The target is a cyclic nucleotide-binding domain-containing protein from Euryarchaeota, possibly a single domain of it. The site lies mostly in loops, where aromatic and aliphatic side chains are flanked by acidic ones.

Target sequence: MEKVNLDTAFDTFDEHWSPRVAAELNGQAVKLAKLEGEFVWHRHDDADEMFLVTRGQLRIEFREEEDVVLEEGELLVVPRGVEHRPVAEEEAEVLLFEPAGTTNTGNVESELTKTDLEEV

The starting design is a 64-residue minibinder: NRYEPDFRRAFEGAMERARKKGVKNLEEARIQVLRRFLFFFEQLARENGDPAAEEMAELIRRML

Modelled complex:
């Protein structure tokens, strides 16, 4: 087992909207993402997705419900099938928790797997 | 395609932020942004069986 320091991990990449896997457990992945600007309206039909803000502020917009603003230390689980759009007016650091599956394996190899996780 | 207006707005915003930050190689930045959207739409298409997401992935491949 290896400890992950979130501040150190966030310092290893600058790309936005490009999640990195920091850890995996029970078929789930802890992913770190830097977000700035607005994204695309979408939904995930097969999995819930958790957003936890570690720095900054994230607004998650919904079609049929009131938008939710997450501050540092706040989290929200977006249920499967619920359409949403994440928006960060200034850069936000966000922890995602969702099934590991086959998602984003290329991102893991390009950032956390090759450099930081192997050395620590 | 229902994603295309959102994608174009988000892509243009990302490129505008890159220009404001003074990124020296804007073509490399463009490719990196497009690859991130491509991965997203490929994942979305696979997970949801969503033809519109697959169409977006194909559009983005042609932009690369």
């Amino acid at each position: 087992m290896e400890k992950v320091n979130l501040d150190t991990a966030f310092d290893t990449f600058d790309e936005h909207w490009s999640p990195r896997v920091a850890a995996e457990l029970n078929g789930q992945a802890v992913k770190l993402a830097k977000l700035e600007g607005e994204f695309v309206w979408h939904r995930h039909d097969d999995a819930d997705e958790m957003f936890l803000v570690t720095r900054g502020q994230l607004r998650i917009e919904f079609r049929e419900e009131e938008d939710v603003v997450l501050e540092e230390g706040e989290l929200l689980v977006v249920p499967r099938g619920v359409e949403h759009r994440p928006v960060a007016e200034e850069e936000a650091e966000v922890l995602l928790f969702e099934p590991a599956g086959t998602t984003n394996t290329g991102n893991v190899e390009s950032e956390l797997t090759k450099t930081d996780l192997e050395e620590v | 395609n229902r994603y295309e207006p959102d994608f174009r707005r988000a892509f243009e915003g990302a490129m505008e932020r890159a220009r404001k930050k003074g990124v020296k190689n804007l073509e490399e930045a463009r490719i990196q942004v497009l690859r991130r959207f491509l991965f997203f739409f490929e994942q979305l298409a696979r997970e949801n069986g969503d033809p519109a997401a697959e169409e977006m992935a194909e559009l983005i491949r042609r932009m690369l």

All structures and binding changes described here are computed from modelled interfaces, and none is measured.

In the starting model, binder A10, F37 and F40 rest against target F39, and binder D6 and F41 against target V40. Basic residues of helix 1 meet target E36 and E38, while binder N48, on helix 2, reaches the backbone of target R43 and D45. Each variant is compared with the baseline, the best design so far, and its mutations are carried forward only if it improves on that design.

There is reason to expect that K21R+Q43Y makes binding neither stronger nor weaker. Arginine preserves the salt bridge from helix 1 to target E36. On helix 2, glutamine 43 has no steady partner and the tyrosine only grazes target H44, so the interface gains little.

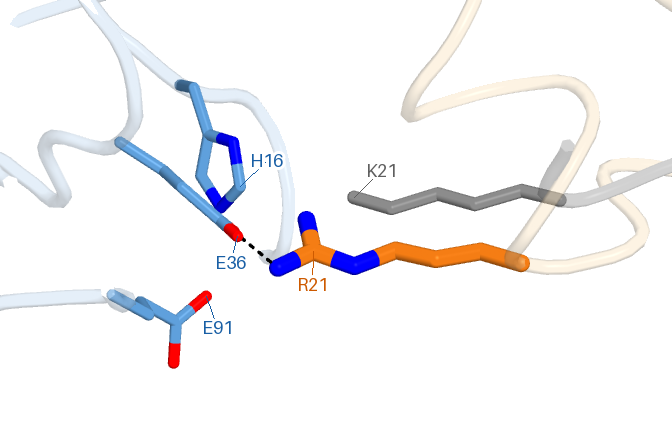
Binder K21R is shown with target H16, E36 and E91, with the old side chain in gray, the new one in orange and target residues in blue. Here and below, any dashes link polar atoms that lie close in one sampled model; the text follows the consensus of the predictions, so the two can differ.

The predicted change in binding for Q32K is negligible. The glutamine on helix 2 makes no lasting contact, whereas lysine forms a salt bridge with target E15. The cost of desolvating the charges may offset their attraction, and the baseline stays as it is.

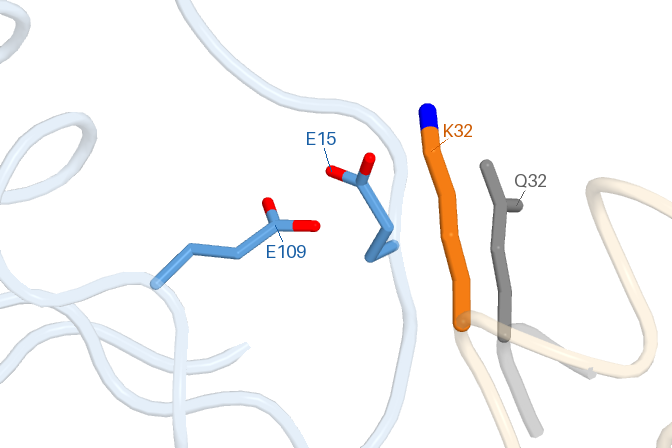
Binder Q32K is shown with target E15 and E109.

Under L44P, the modelled affinity falls sharply. The leucine only brushes target H42, R43 and H44, yet with proline the binder cannot be placed reliably. Proline lacks an amide hydrogen and probably distorts helix 2 between the contact residues F40 and N48.

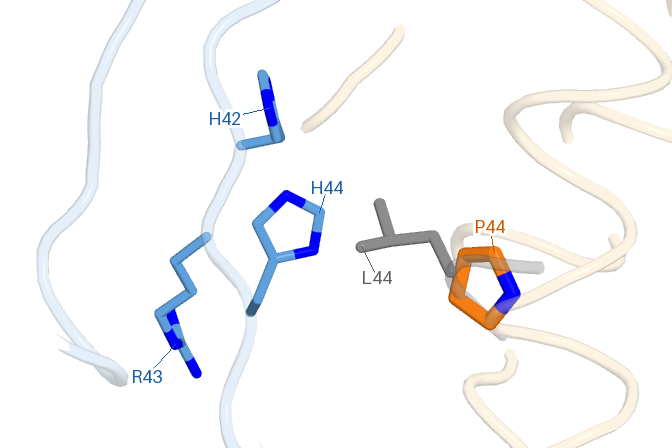
Binder L44P is shown with target H42, R43 and H44.

The N48H variant is predicted to be a weaker binder than the baseline. Asparagine hydrogen-bonds to the backbone of target R43 and D45 and lies against D45. The variant has no dependable bound model, but a bulkier ring plausibly cannot reproduce the geometry of the amide.

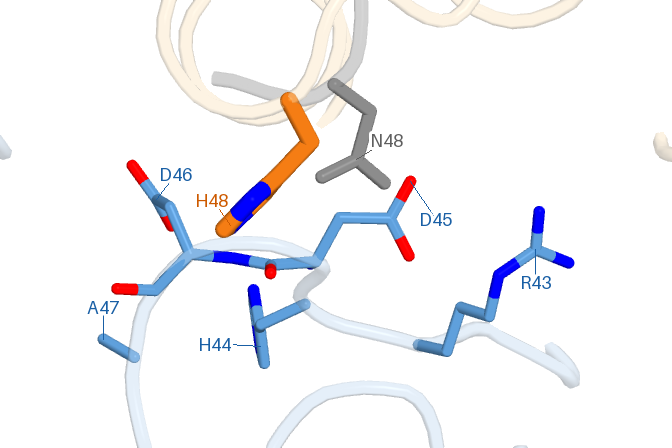
Binder N48H, laid onto the earlier design's pose, is shown with target R43, H44, D45 and D46.

If R46E is introduced, binding is expected to stay about the same. A hydrogen bond from helix 2 to target T102 gives way to a glancing contact with target N104. Tolerance of a charge reversal suggests that this position contributes little.

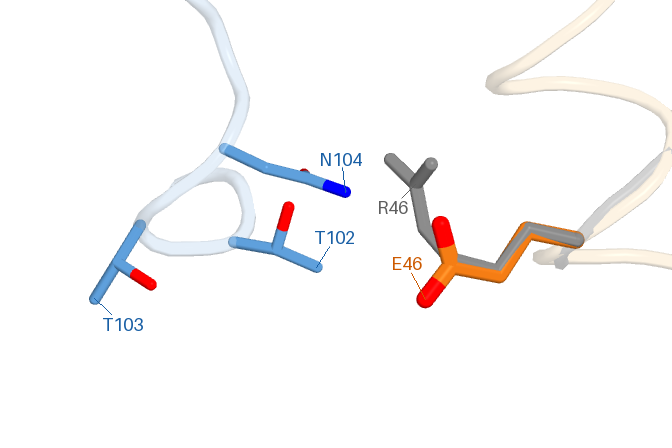
Binder R46E is shown with target T102, T103 and N104.

A10K is expected to make binding much weaker. The alanine methyl on helix 1 sits against target F39, and the lysine variant has no well-defined placement. A long, charged side chain probably finds neither room nor adequate solvation beside that ring.

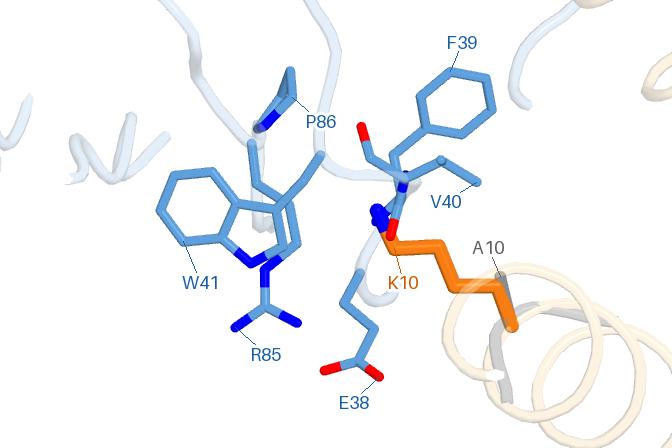
Binder A10K, laid onto the earlier design's pose, is shown with target E38, F39, V40 and R85.

For R2G+L44N, the computed change is a decrease in binding. Glycine removes a positive loop charge near target R43, which might relieve repulsion, while asparagine replaces the leucine that skims target H42, R43 and H44. The resulting pose is uncertain. Asparagine, like proline, favors helices less than leucine does, but its effect cannot be separated from that of R2G.

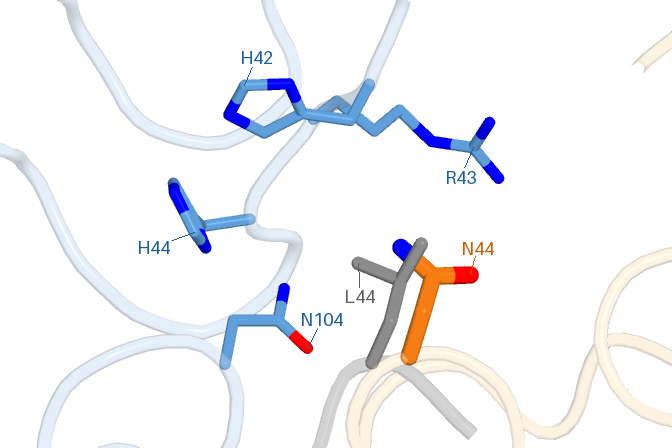
Binder L44N is shown with target H42, R43, H44 and N104.

Under E27D, the predicted affinity hardly moves. Neither acid makes a steady target contact from this part of helix 2, and the charge is conserved.

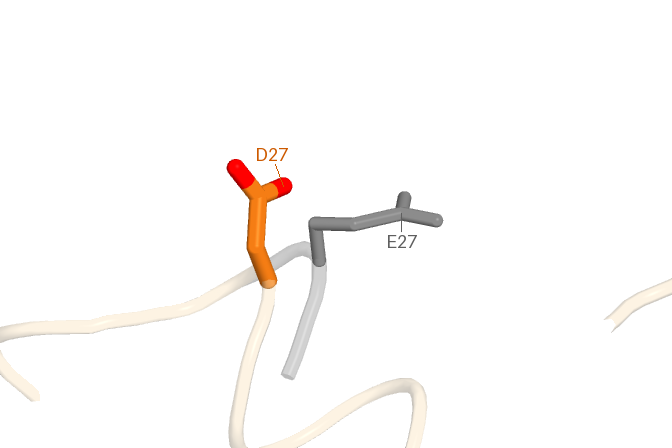
Binder E27D is shown, with no target residue close enough to be drawn.

The F11Y+R36P variant is predicted to be a much stronger binder and becomes the baseline. Position 11, on helix 1, has no steady target contact with either ring. On helix 2, arginine 36 lies against target E15 and S18, whereas proline meets target W17 and S18. Binder A10 also gains contact with target E38. Proline rings often sit favorably against tryptophan, which may explain the gain, although neither mutation is tested alone.

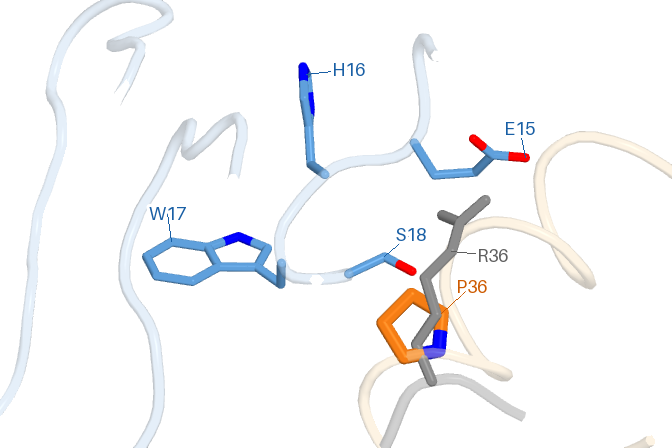
Binder R36P is shown with target E15, H16, W17 and S18.

If N48S is introduced, binding is expected to weaken. Serine keeps neither the hydrogen bonds to the backbone of target R43 and D45 nor any other steady contact, and the binder shifts. Since the larger histidine also fares worse, this loop seems to require the particular reach and shape of asparagine.

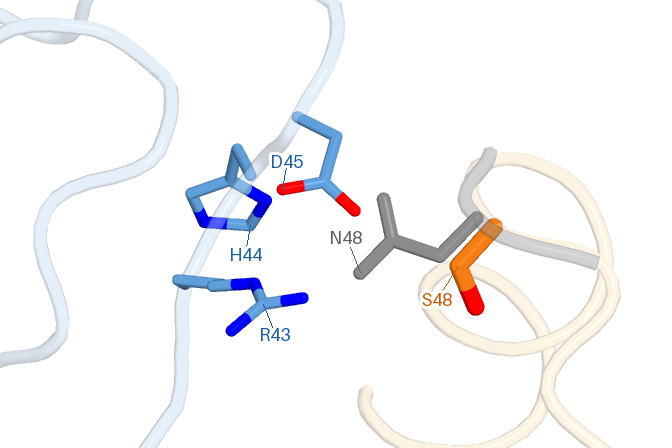
Binder N48S is shown with target R43, H44 and D45.

There is reason to expect that D6E+R17T makes binding far weaker. In the baseline, binder D6 lies against target V40 and hydrogen-bonds to the backbone of target W41, while binder R17 lies along target E36 and bonds to its backbone. The variant cannot be positioned with confidence. Backbone hydrogen bonds demand precise reach, so lengthening one side chain or shortening the other could unseat helix 1.

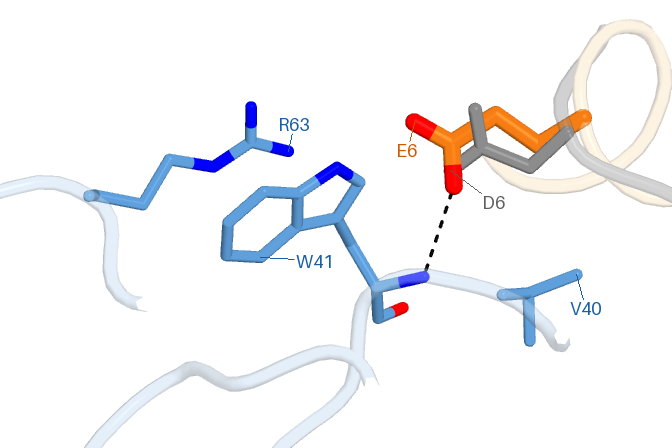
Binder D6E is shown with target V40, W41 and R63.

The predicted change for Q32K, now made alongside Y11 and P36, is an increase in binding, and the mutation joins the baseline. Where glutamine has no steady partner, lysine forms a salt bridge with target D14 and lies against target E15. The same mutation is neutral in the starting design, so the removal of R36 from beside target E15 may let lysine make better use of this acidic patch.

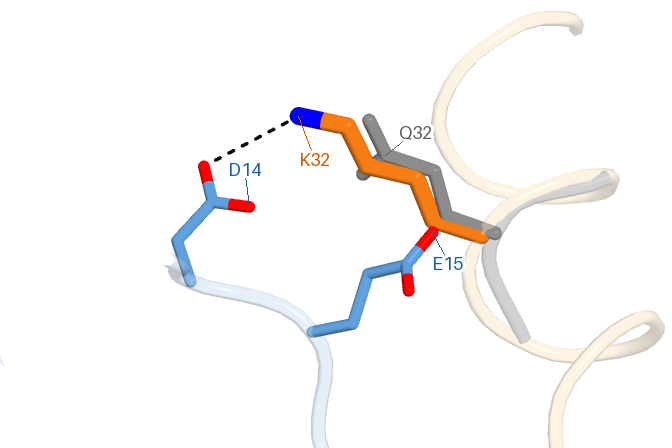
Binder Q32K is shown with target D14 and E15.

Under F40L, the computed affinity drops steeply. Phenylalanine on helix 2 spans target F39, V40 and H42, whereas leucine loses V40. Binder F37 and L44 settle against target V40 and H42, respectively, but binder D6 loses its bond to target W41, K32 its bridge to target D14, and P36 its contact with target S18. The broad aromatic ring apparently helps seat the whole binder, and hydrophobicity alone seems insufficient.

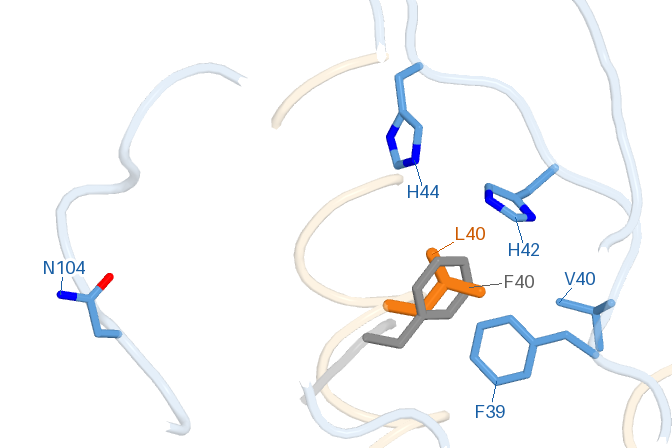
Binder F40L is shown with target F39, V40 and H42.

The F41Y+E47D variant is modelled as binding about as well as the baseline. On helix 2, tyrosine touches target V40 more lightly than phenylalanine does, and the shortened acid loses a faint contact with target H44 while still skimming target D46. Binder R9 gains a hydrogen bond to the backbone of target F39 and R2 is no longer near target R43, but binder K32 loses target D14 and E15. These changes may cancel, and neither mutation is kept.

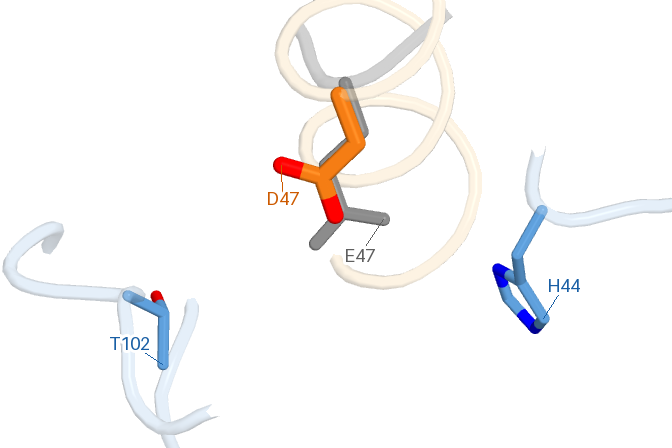
Binder E47D is shown with target H44 and T102.

If R17Y is introduced, predicted binding stays about the same. Arginine's hold on target E36 is replaced by tyrosine contact with target H16 and a hydrogen bond to target E91. The binder shifts, bringing its Y3, R9 and A10 to target V40, the F39 backbone and W17, respectively. Binder K21 and K32 lose their salt bridges, and P36 leaves target W17. The exchange appears even, and R17 is retained.

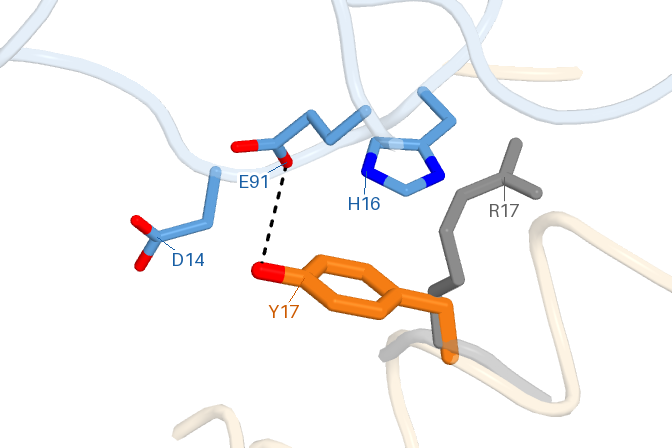
Binder R17Y, with the old binder laid onto the new pose, is shown with target D14, H16 and E91.

F37L+Q43A is expected to make binding weaker. Leucine still meets target F39, but alanine loses the contact that glutamine makes with target T102 in this baseline. A new contact between binder F39 and target L112 evidently does not compensate. Both mutations trim helix 2 side chains, and either could account for the loss.

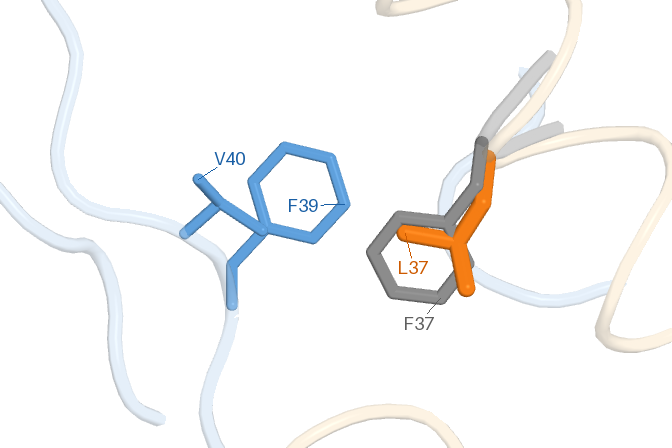
Binder F37L is shown with target F39 and V40.

For F40R+E47K, the predicted change is a large decrease in binding. Arginine replaces the ring covering target F39, V40 and H42, lysine reverses a charge at the fringe of the interface, and no reliable complex emerges. Given the result for F40L, loss of the ring is the likelier cause, although E47K may contribute.

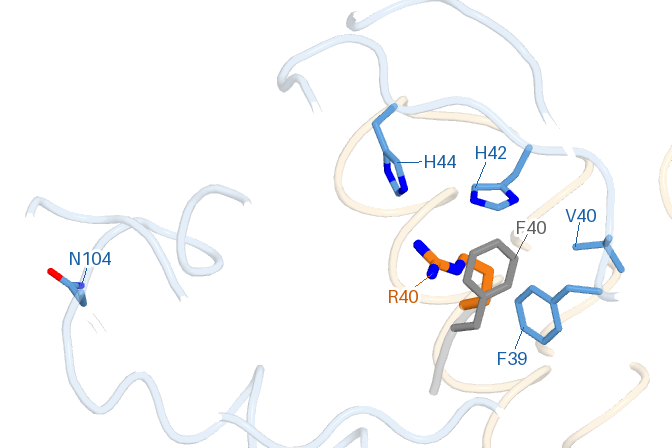
Binder F40R is shown with target F39, V40 and H42.

The best design overall is F11Y+R36P+Q32K. It has a confidently modelled interface and is predicted to bind far more strongly than the starting design.

Final sequence: NRYEPDFRRAYEGAMERARKKGVKNLEEARIKVLRPFLFFFEQLARENGDPAAEEMAELIRRML

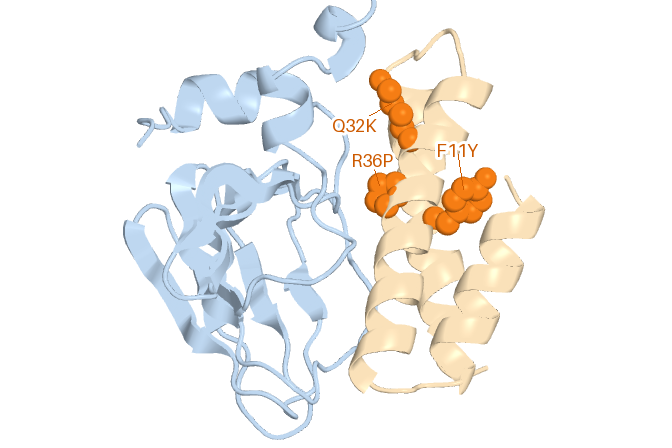
The whole final complex is shown with the target in pale blue, the binder in pale orange and the side chains that differ from the start as orange spheres.

The predictions favor a binder that covers target F39, V40 and H42 with aromatic side chains, above all phenylalanine at binder position 40, supported by F37 and F41 and accompanied by a small residue at position 10. Around this core they favor polar side chains with the reach to bond to target backbone: asparagine at 48 and, on evidence from a paired mutation, aspartate at 6 with arginine at 17, although tyrosine serves at 17 in a shifted pose. Toward target D14 through S18, they favor binder P36, introduced together with Y11, and in that setting a lysine at 32.

The changes to avoid are a smaller or charged side chain at binder position 40, a long charged one at 10, histidine or serine at 48, proline at 44, and trimming 37 and 43 together. Conservative changes at 21 and 27 and charge reversal at 46 are tolerated but bring no predicted gain.